Antibody variants against a Nitrospira DprA winged helix domain-containing protein

The target is a DprA winged helix domain-containing protein from unclassified Nitrospira.

Target sequence: MREHKPITGQILESLQGSSECEFETLVTRLPQFTWLELNAEVSRLSRLGEITITRGVGTYTIKSTAVPH

Starting Fv, with VH and VL each numbered sequentially: VH: EVQLVQSGAEVKKPGSSVKVSCKASGGSFNDYYLSWVRQAPGQGLEWMGGINPFIQLANYAQKFQGRVTITADESTSTAYMELSSLRSEDTAVYYCARYGSDDDSAASWGQGTLVTVSS VL: NFMLTQPHSVSESPGKTVTISCTRSSGSIGLYAVYWYQQRPGSAPTTVIYRNSNRPSGVPDRFSGSIDSSSNSASLTISGLKTEDEADYYCQSFDVKKLTLVFGGGTKLTVL

Computed backbone of the complex, before any changes:
Amino acid sequence: MREHKPITGQILESLQGSSECEFETLVTRLPQFTWLELNAEVSRLSRLGEITITRGVGTYTIKSTAVPH
Amino acid sequence: EVQLVQSGAEVKKPGSSVKVSCKASGGSFNDYYLSWVRQAPGQGLEWMGGINPFIQLANYAQKFQGRVTITADESTSTAYMELSSLRSEDTAVYYCARYGSDDDSAASWGQGTLVTVSS
Amino acid sequence: NFMLTQPHSVSESPGKTVTISCTRSSGSIGLYAVYWYQQRPGSAPTTVIYRNSNRPSGVPDRFSGSIDSSSNSASLTISGLKTEDEADYYCQSFDVKKLTLVFGGGTKLTVL
């Protein structure tokens, strides 16, 4: 059985109860992971529909979405 | 399993620009951060910047701010690094490396692209 | 702005153990992950350690990474040295506020 990585669960947990979170804020909330790992996992979760990314001017925000279809 | 294949060597004149490509195959292009690292002859590794192709988030080392542009094309699974206002000191091998999460936390590296800047 | 300082070179005999240090000039080494790369002459770098002490698949268990908070340094230890371990080794860490990467200056390992 492949070991379940906590990075996925901790990202999703960190986004609960918040409307949006800037990526830099997520990085400071989860210092146990590198920002490269967080960036890659955020990209993967967005592609799978588990989070939503909104690009701003020089910034990016993230929020949890409903379970993907 | 992921292979990163870079464009071929280039010879450039001072003051010109170079654009190096890095094509990913054998895996998802959008699940990772792609980094550009260069190495001048006899020197160490120097991080230039990188991009998340899905998010289109680019970050740059301060040294290269204003001279480097990093882009990604999801449709071709290819990232690009363009370095402008070339000087002889920019002669180096340019590498792309990709960083994932989970089982992909270890970086995968491209084969390198030699850029020679000479008058 | 921080630096990662490595010794310029180290050498050791086959079968022995070598340790390569990587000292962070500011900020706690233990708060930011450290990666280690091996680069054989004429080749692209490869990752031998990620997140301080983890080995990618295919990297022999004689490669190990550690953190020493008291000296603010990371170490790559290679036991049972083989001639194919002769290479340049780089440490790398992260600047979280700037979202950048920083490489150490590199260490040439000679296996005699």

Every structure and binding effect described here is computed, not measured.

The first design carries VH S28T in CDR-H1, where the serine only grazes target Arg47. Predicted binding is essentially unchanged, so the starting Fv remains the baseline. Threonine finds no stable partner, and there was probably little to lose.

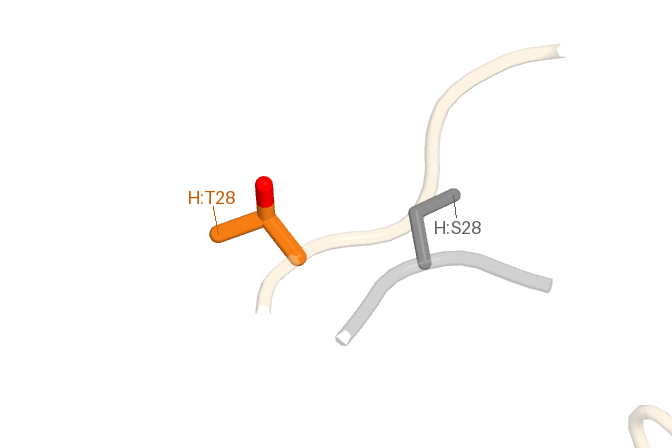
VH S28T, with the old binder overlaid on the new pose, the old side chain gray and the new orange; target residues, blue in other close-ups, are too distant to draw. Only one of the repeated predictions is pictured each time, with dashes for its possible hydrogen bonds; a bond that most other predictions lack is treated as absent in the text.

VH F54L replaces a CDR-H2 ring lying against Ser43 and Ser46 on a target helix. The edit is predicted to be neutral. Leucine touches only Ser43, and VH Asn52 loses its hydrogen bond to the target Asn39 backbone, though a new bond from VH Ser28 to target Arg47 may compensate.

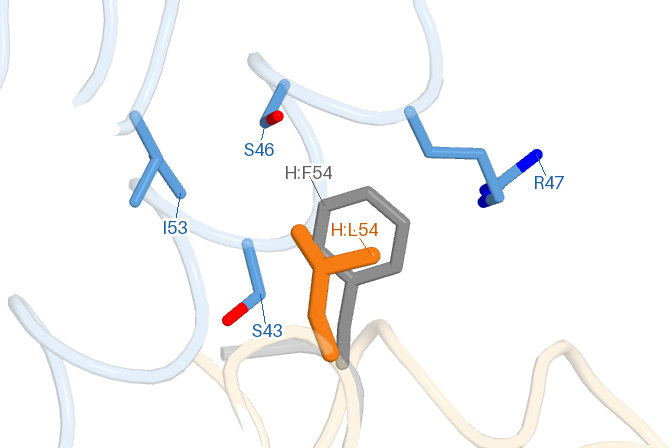
VH F54L beside target Ser43, Ser46, Arg47 and Ile53.

In CDR-H3, VH S101N alters a serine that touches target Glu37 and hydrogen-bonds to Glu41. Modelled binding stays level. Asparagine gives up both partners and merely brushes target Ala40, while VH Phe54 reaches target Arg47. The Glu41 bond appears dispensable.

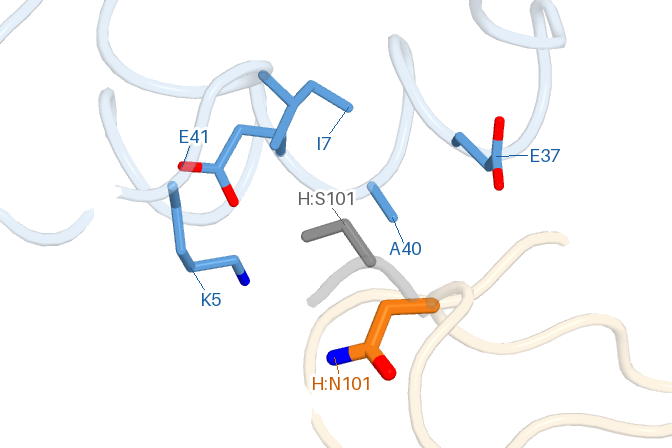
VH S101N with target Lys5, Glu37, Ala40 and Glu41.

VL R51N changes a CDR-L2 arginine that forms a salt bridge with target Glu37. This is predicted to make little difference. Asparagine hydrogen-bonds to the same glutamate, suggesting that a positive charge is unnecessary here.

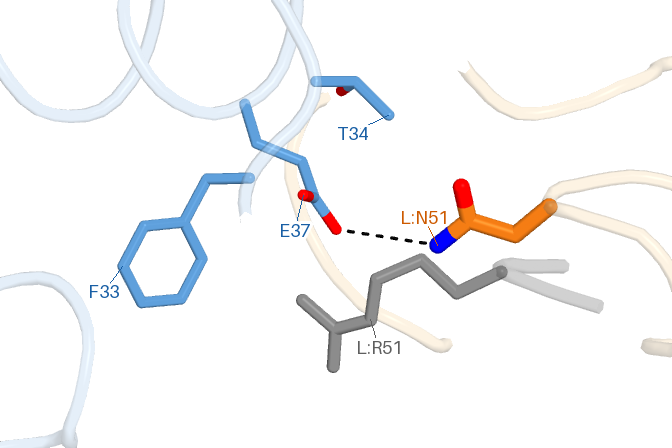
VL R51N near target Phe33, Thr34 and Glu37.

Next is VH N52R in CDR-H2. The asparagine sits against target Asn39, hydrogen-bonding to its backbone and side chain and to target Ser43. The edit is predicted to impair binding. The complex cannot be placed reliably, so the new contacts are unknown, but arginine is plausibly too long to reproduce that compact polar network.

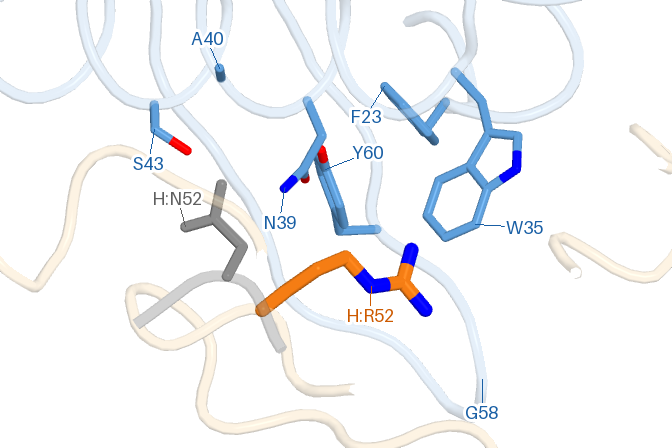
VH N52R among target Trp35, Asn39, Ser43 and Tyr60.

VL R51T returns to the arginine paired with target Glu37. Predicted binding holds steady. Threonine hardly reaches the glutamate, and VH Ser101 lets go of target Glu41, while VH Phe54 gains target Arg47. Taken with the asparagine variant, this implies that the salt bridge contributes little.

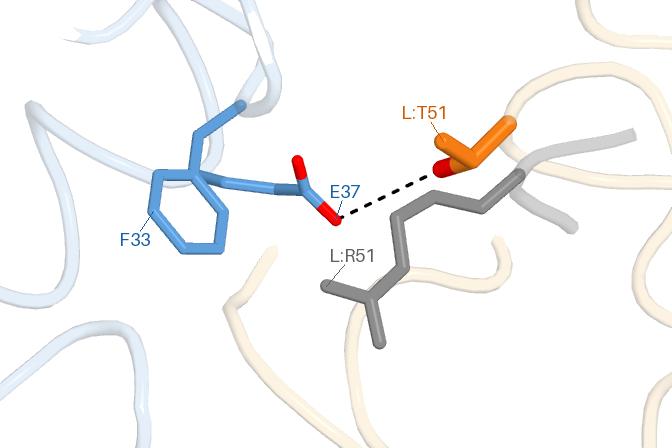
VL R51T with target Phe33 and Glu37.

VH Y32G removes a CDR-H1 ring that just skims target Ala40. No appreciable change in binding is predicted. Glycine makes no lasting contact, and the hydrogen bonds to target Glu41 and the Asn39 backbone drop out. The ring seems peripheral to the interface.

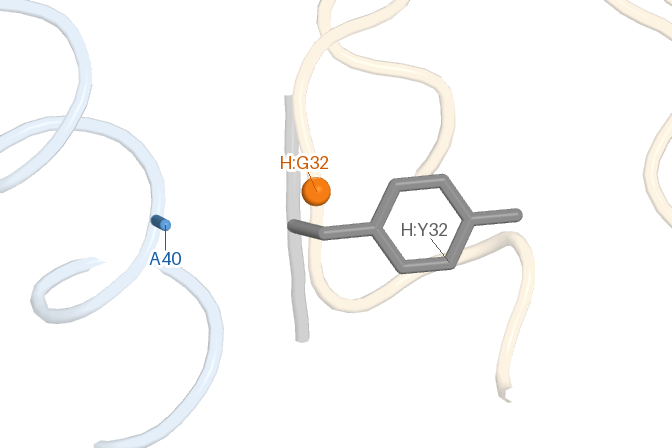
VH Y32G next to target Ala40.

VH Y33F takes the hydroxyl off the neighbouring tyrosine, which rests on target Trp35 and Leu36. The design is predicted to bind much like the baseline, still the starting Fv. Phenylalanine keeps Trp35 but loses Leu36, and the bonds to target Glu41 and the Asn39 backbone again disappear. Ring contact with the tryptophan may matter more than the hydroxyl.

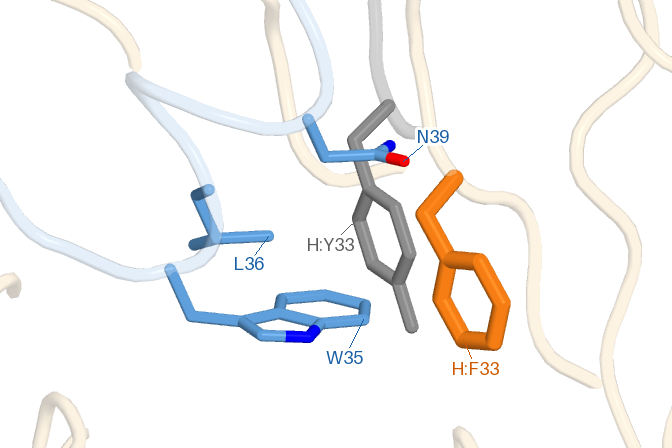
VH Y33F with target Trp35, Leu36 and Asn39.

In CDR-L3, VL F94D puts aspartate in place of a ring contacting target Thr34, Trp35 and Leu36. This is predicted to improve binding, and the design becomes the baseline. Aspartate stays against Thr34 and Trp35 and adds a hydrogen bond to the Trp35 backbone. That tryptophan gains VH Trp47 and VH Asn59 as neighbours while losing VL Leu101, and VH Tyr33 reaches target Asn39. Contacts from VH Ser105 to target Glu37 and VL Leu99 to target Phe23 are lost. Probably the small carboxylate satisfies a backbone NH, as phenylalanine cannot, and lets the tryptophan settle against VH.

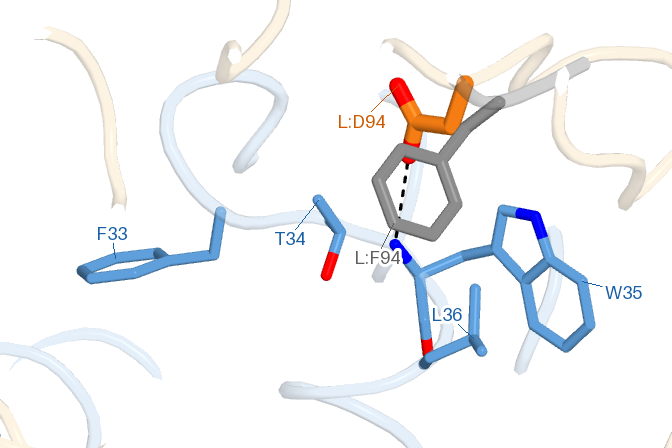
VL F94D beside target Phe33, Thr34, Trp35 and Leu36.

VL V96M lengthens a side chain in the same loop that meets target Val27. The prediction is impaired binding, and the edit is dropped. No trustworthy pose emerges to explain why, although a long, flexible methionine may fit poorly where a compact valine sits.

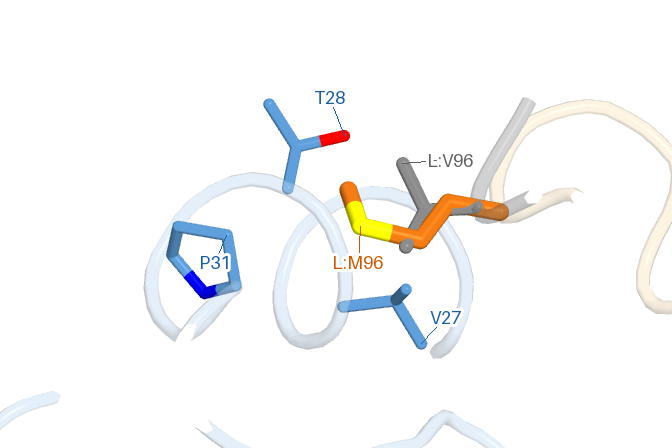
VL V96M near target Val27, Thr28 and Pro31.

VH I55V trims a CDR-H2 isoleucine that lies against target strand residues Ile53, Arg55 and Tyr60, with its backbone hydrogen-bonded to Arg55. The edit is predicted to improve binding greatly and joins VL F94D in the baseline. Valine keeps Ile53, Tyr60 and the backbone bond but no longer presses against Arg55. VH Leu57 gains target Thr59, while VH Asn52 loses its bond to the target Asn39 backbone. A smaller hydrophobe may seat the loop better, though these modest changes do not fully explain so large an effect.

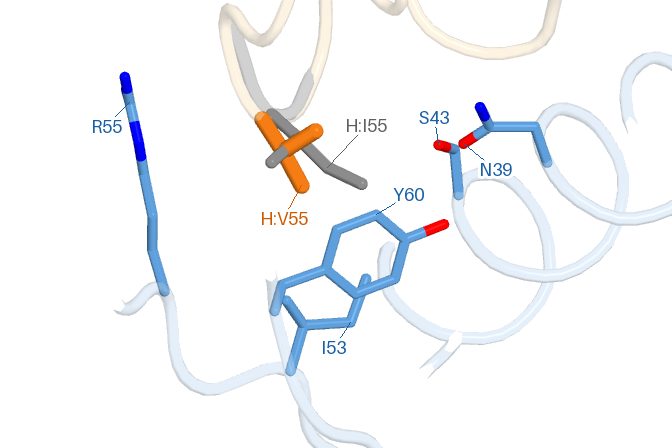
VH I55V with target Asn39, Ser43, Ile53, Arg55 and Tyr60.

On this baseline, VH N52V replaces the asparagine that still hydrogen-bonds to the side chains of target Asn39 and Ser43. It is predicted to impair binding severely. There is no dependable pose to inspect, but valine can make neither bond, and its branching near the backbone may add crowding.

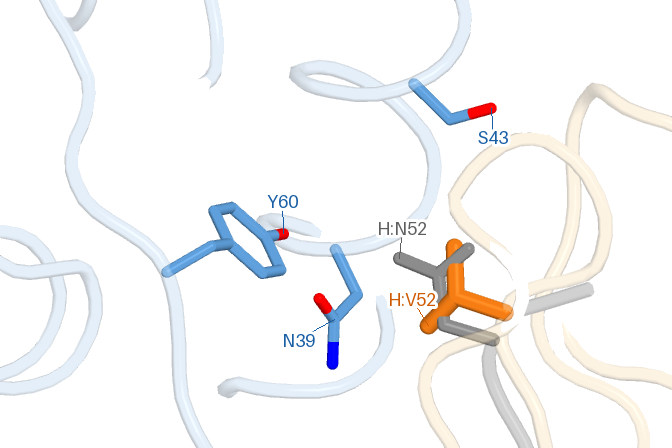
VH N52V near target Asn39, Ser43 and Tyr60.

VH N52L exchanges the same asparagine, with the same partners, for leucine. This too is predicted to impair binding, and asparagine stays. Leucine touches target Asn39 without hydrogen bonds, and the pose shifts. VH Asp31 leaves target Arg44 to bond with Asn39 and Ser43, while VH Trp47 loses target Trp35 and VH Tyr33 loses target Asn39. Together, the arginine, valine and leucine variants suggest that this site needs both small size and polarity.

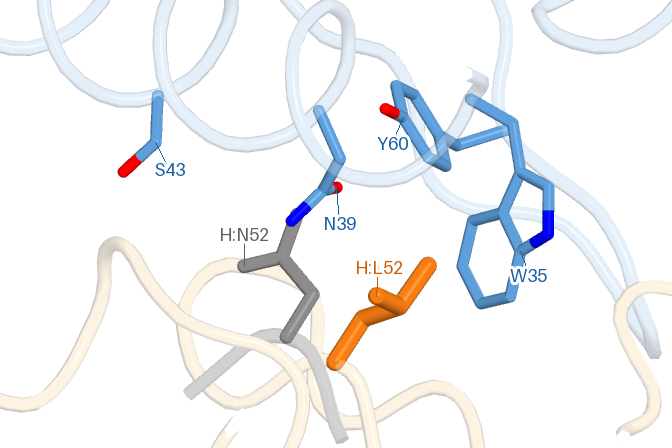
VH N52L with target Trp35, Asn39, Ser43 and Tyr60.

VH S28N revisits the serine in glancing contact with target Arg47. Binding is predicted to improve, and the edit enters the baseline. Asparagine now lies against the arginine, with no other contact changes. Its extra reach is the likely reason, since threonine, which extends no farther than serine, brought no benefit on the starting Fv.

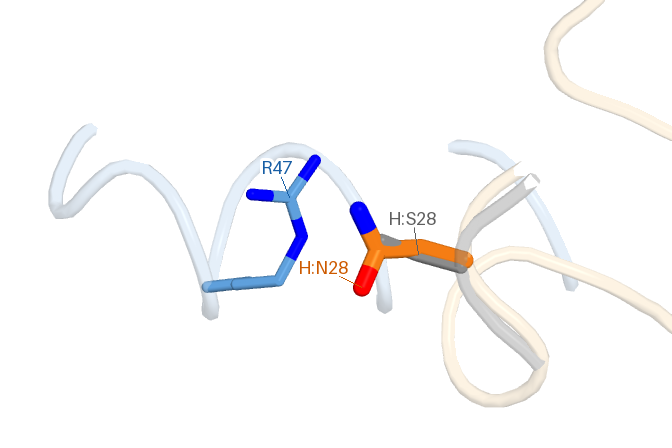
VH S28N beside target Arg47.

VH V55E introduces a charge where valine nestles against target Ile53 and Tyr60. The edit is predicted to impair binding sharply and is not kept. Glutamate forms a salt bridge with target Arg55 and a hydrogen bond to Ser43 but abandons both hydrophobic partners. Some contacts appear elsewhere, but VH Asn28, Tyr33 and Phe54 lose target Arg47, Asn39 and Ser46, respectively. The new polar bonds apparently cannot repay the lost packing and the cost of stripping water from a carboxylate.

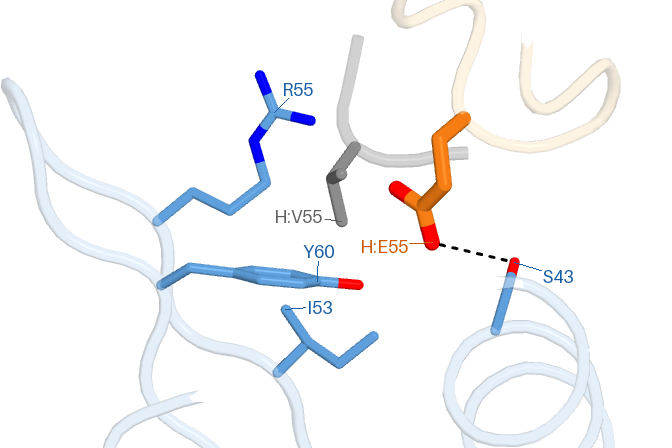
VH V55E among target Ser43, Ile53, Arg55 and Tyr60.

The best design overall is VH S28N + VH I55V + VL F94D. It is predicted to bind far better than the starting Fv, and its interface is modelled with confidence.

Its sequence: VH: EVQLVQSGAEVKKPGSSVKVSCKASGGNFNDYYLSWVRQAPGQGLEWMGGINPFVQLANYAQKFQGRVTITADESTSTAYMELSSLRSEDTAVYYCARYGSDDDSAASWGQGTLVTVSS VL: NFMLTQPHSVSESPGKTVTISCTRSSGSIGLYAVYWYQQRPGSAPTTVIYRNSNRPSGVPDRFSGSIDSSSNSASLTISGLKTEDEADYYCQSDDVKKLTLVFGGGTKLTVL

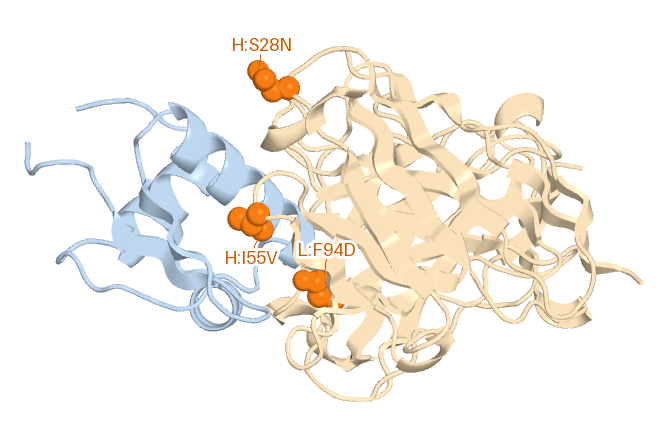
The whole final complex, target pale blue and binder pale orange, with the side chains from VH S28N + VH I55V + VL F94D as orange spheres.

The predictions favor a binder that surrounds target Trp35, hydrogen-bonds to the helix bearing Asn39 and Ser43, and fits closely against Ile53 and Tyr60. Around the tryptophan, that means aspartate at VL 94 to engage the backbone, with the rings of VH Tyr33 and VH Trp47 alongside. At the helix they favor the short amide of VH Asn52, and at the strands a compact hydrophobe at VH 55, valine over isoleucine. Asparagine at VH 28 adds contact with target Arg47, and valine at VL 96 suits target Val27.

The substitutions tried at VH 32, 33, 54 and 101 and at VL 51 are individually tolerated without predicted gain. The edits to avoid, on these predictions, are long or nonpolar side chains at VH 52, methionine at VL 96, and glutamate at VH 55, even though it forms a salt bridge.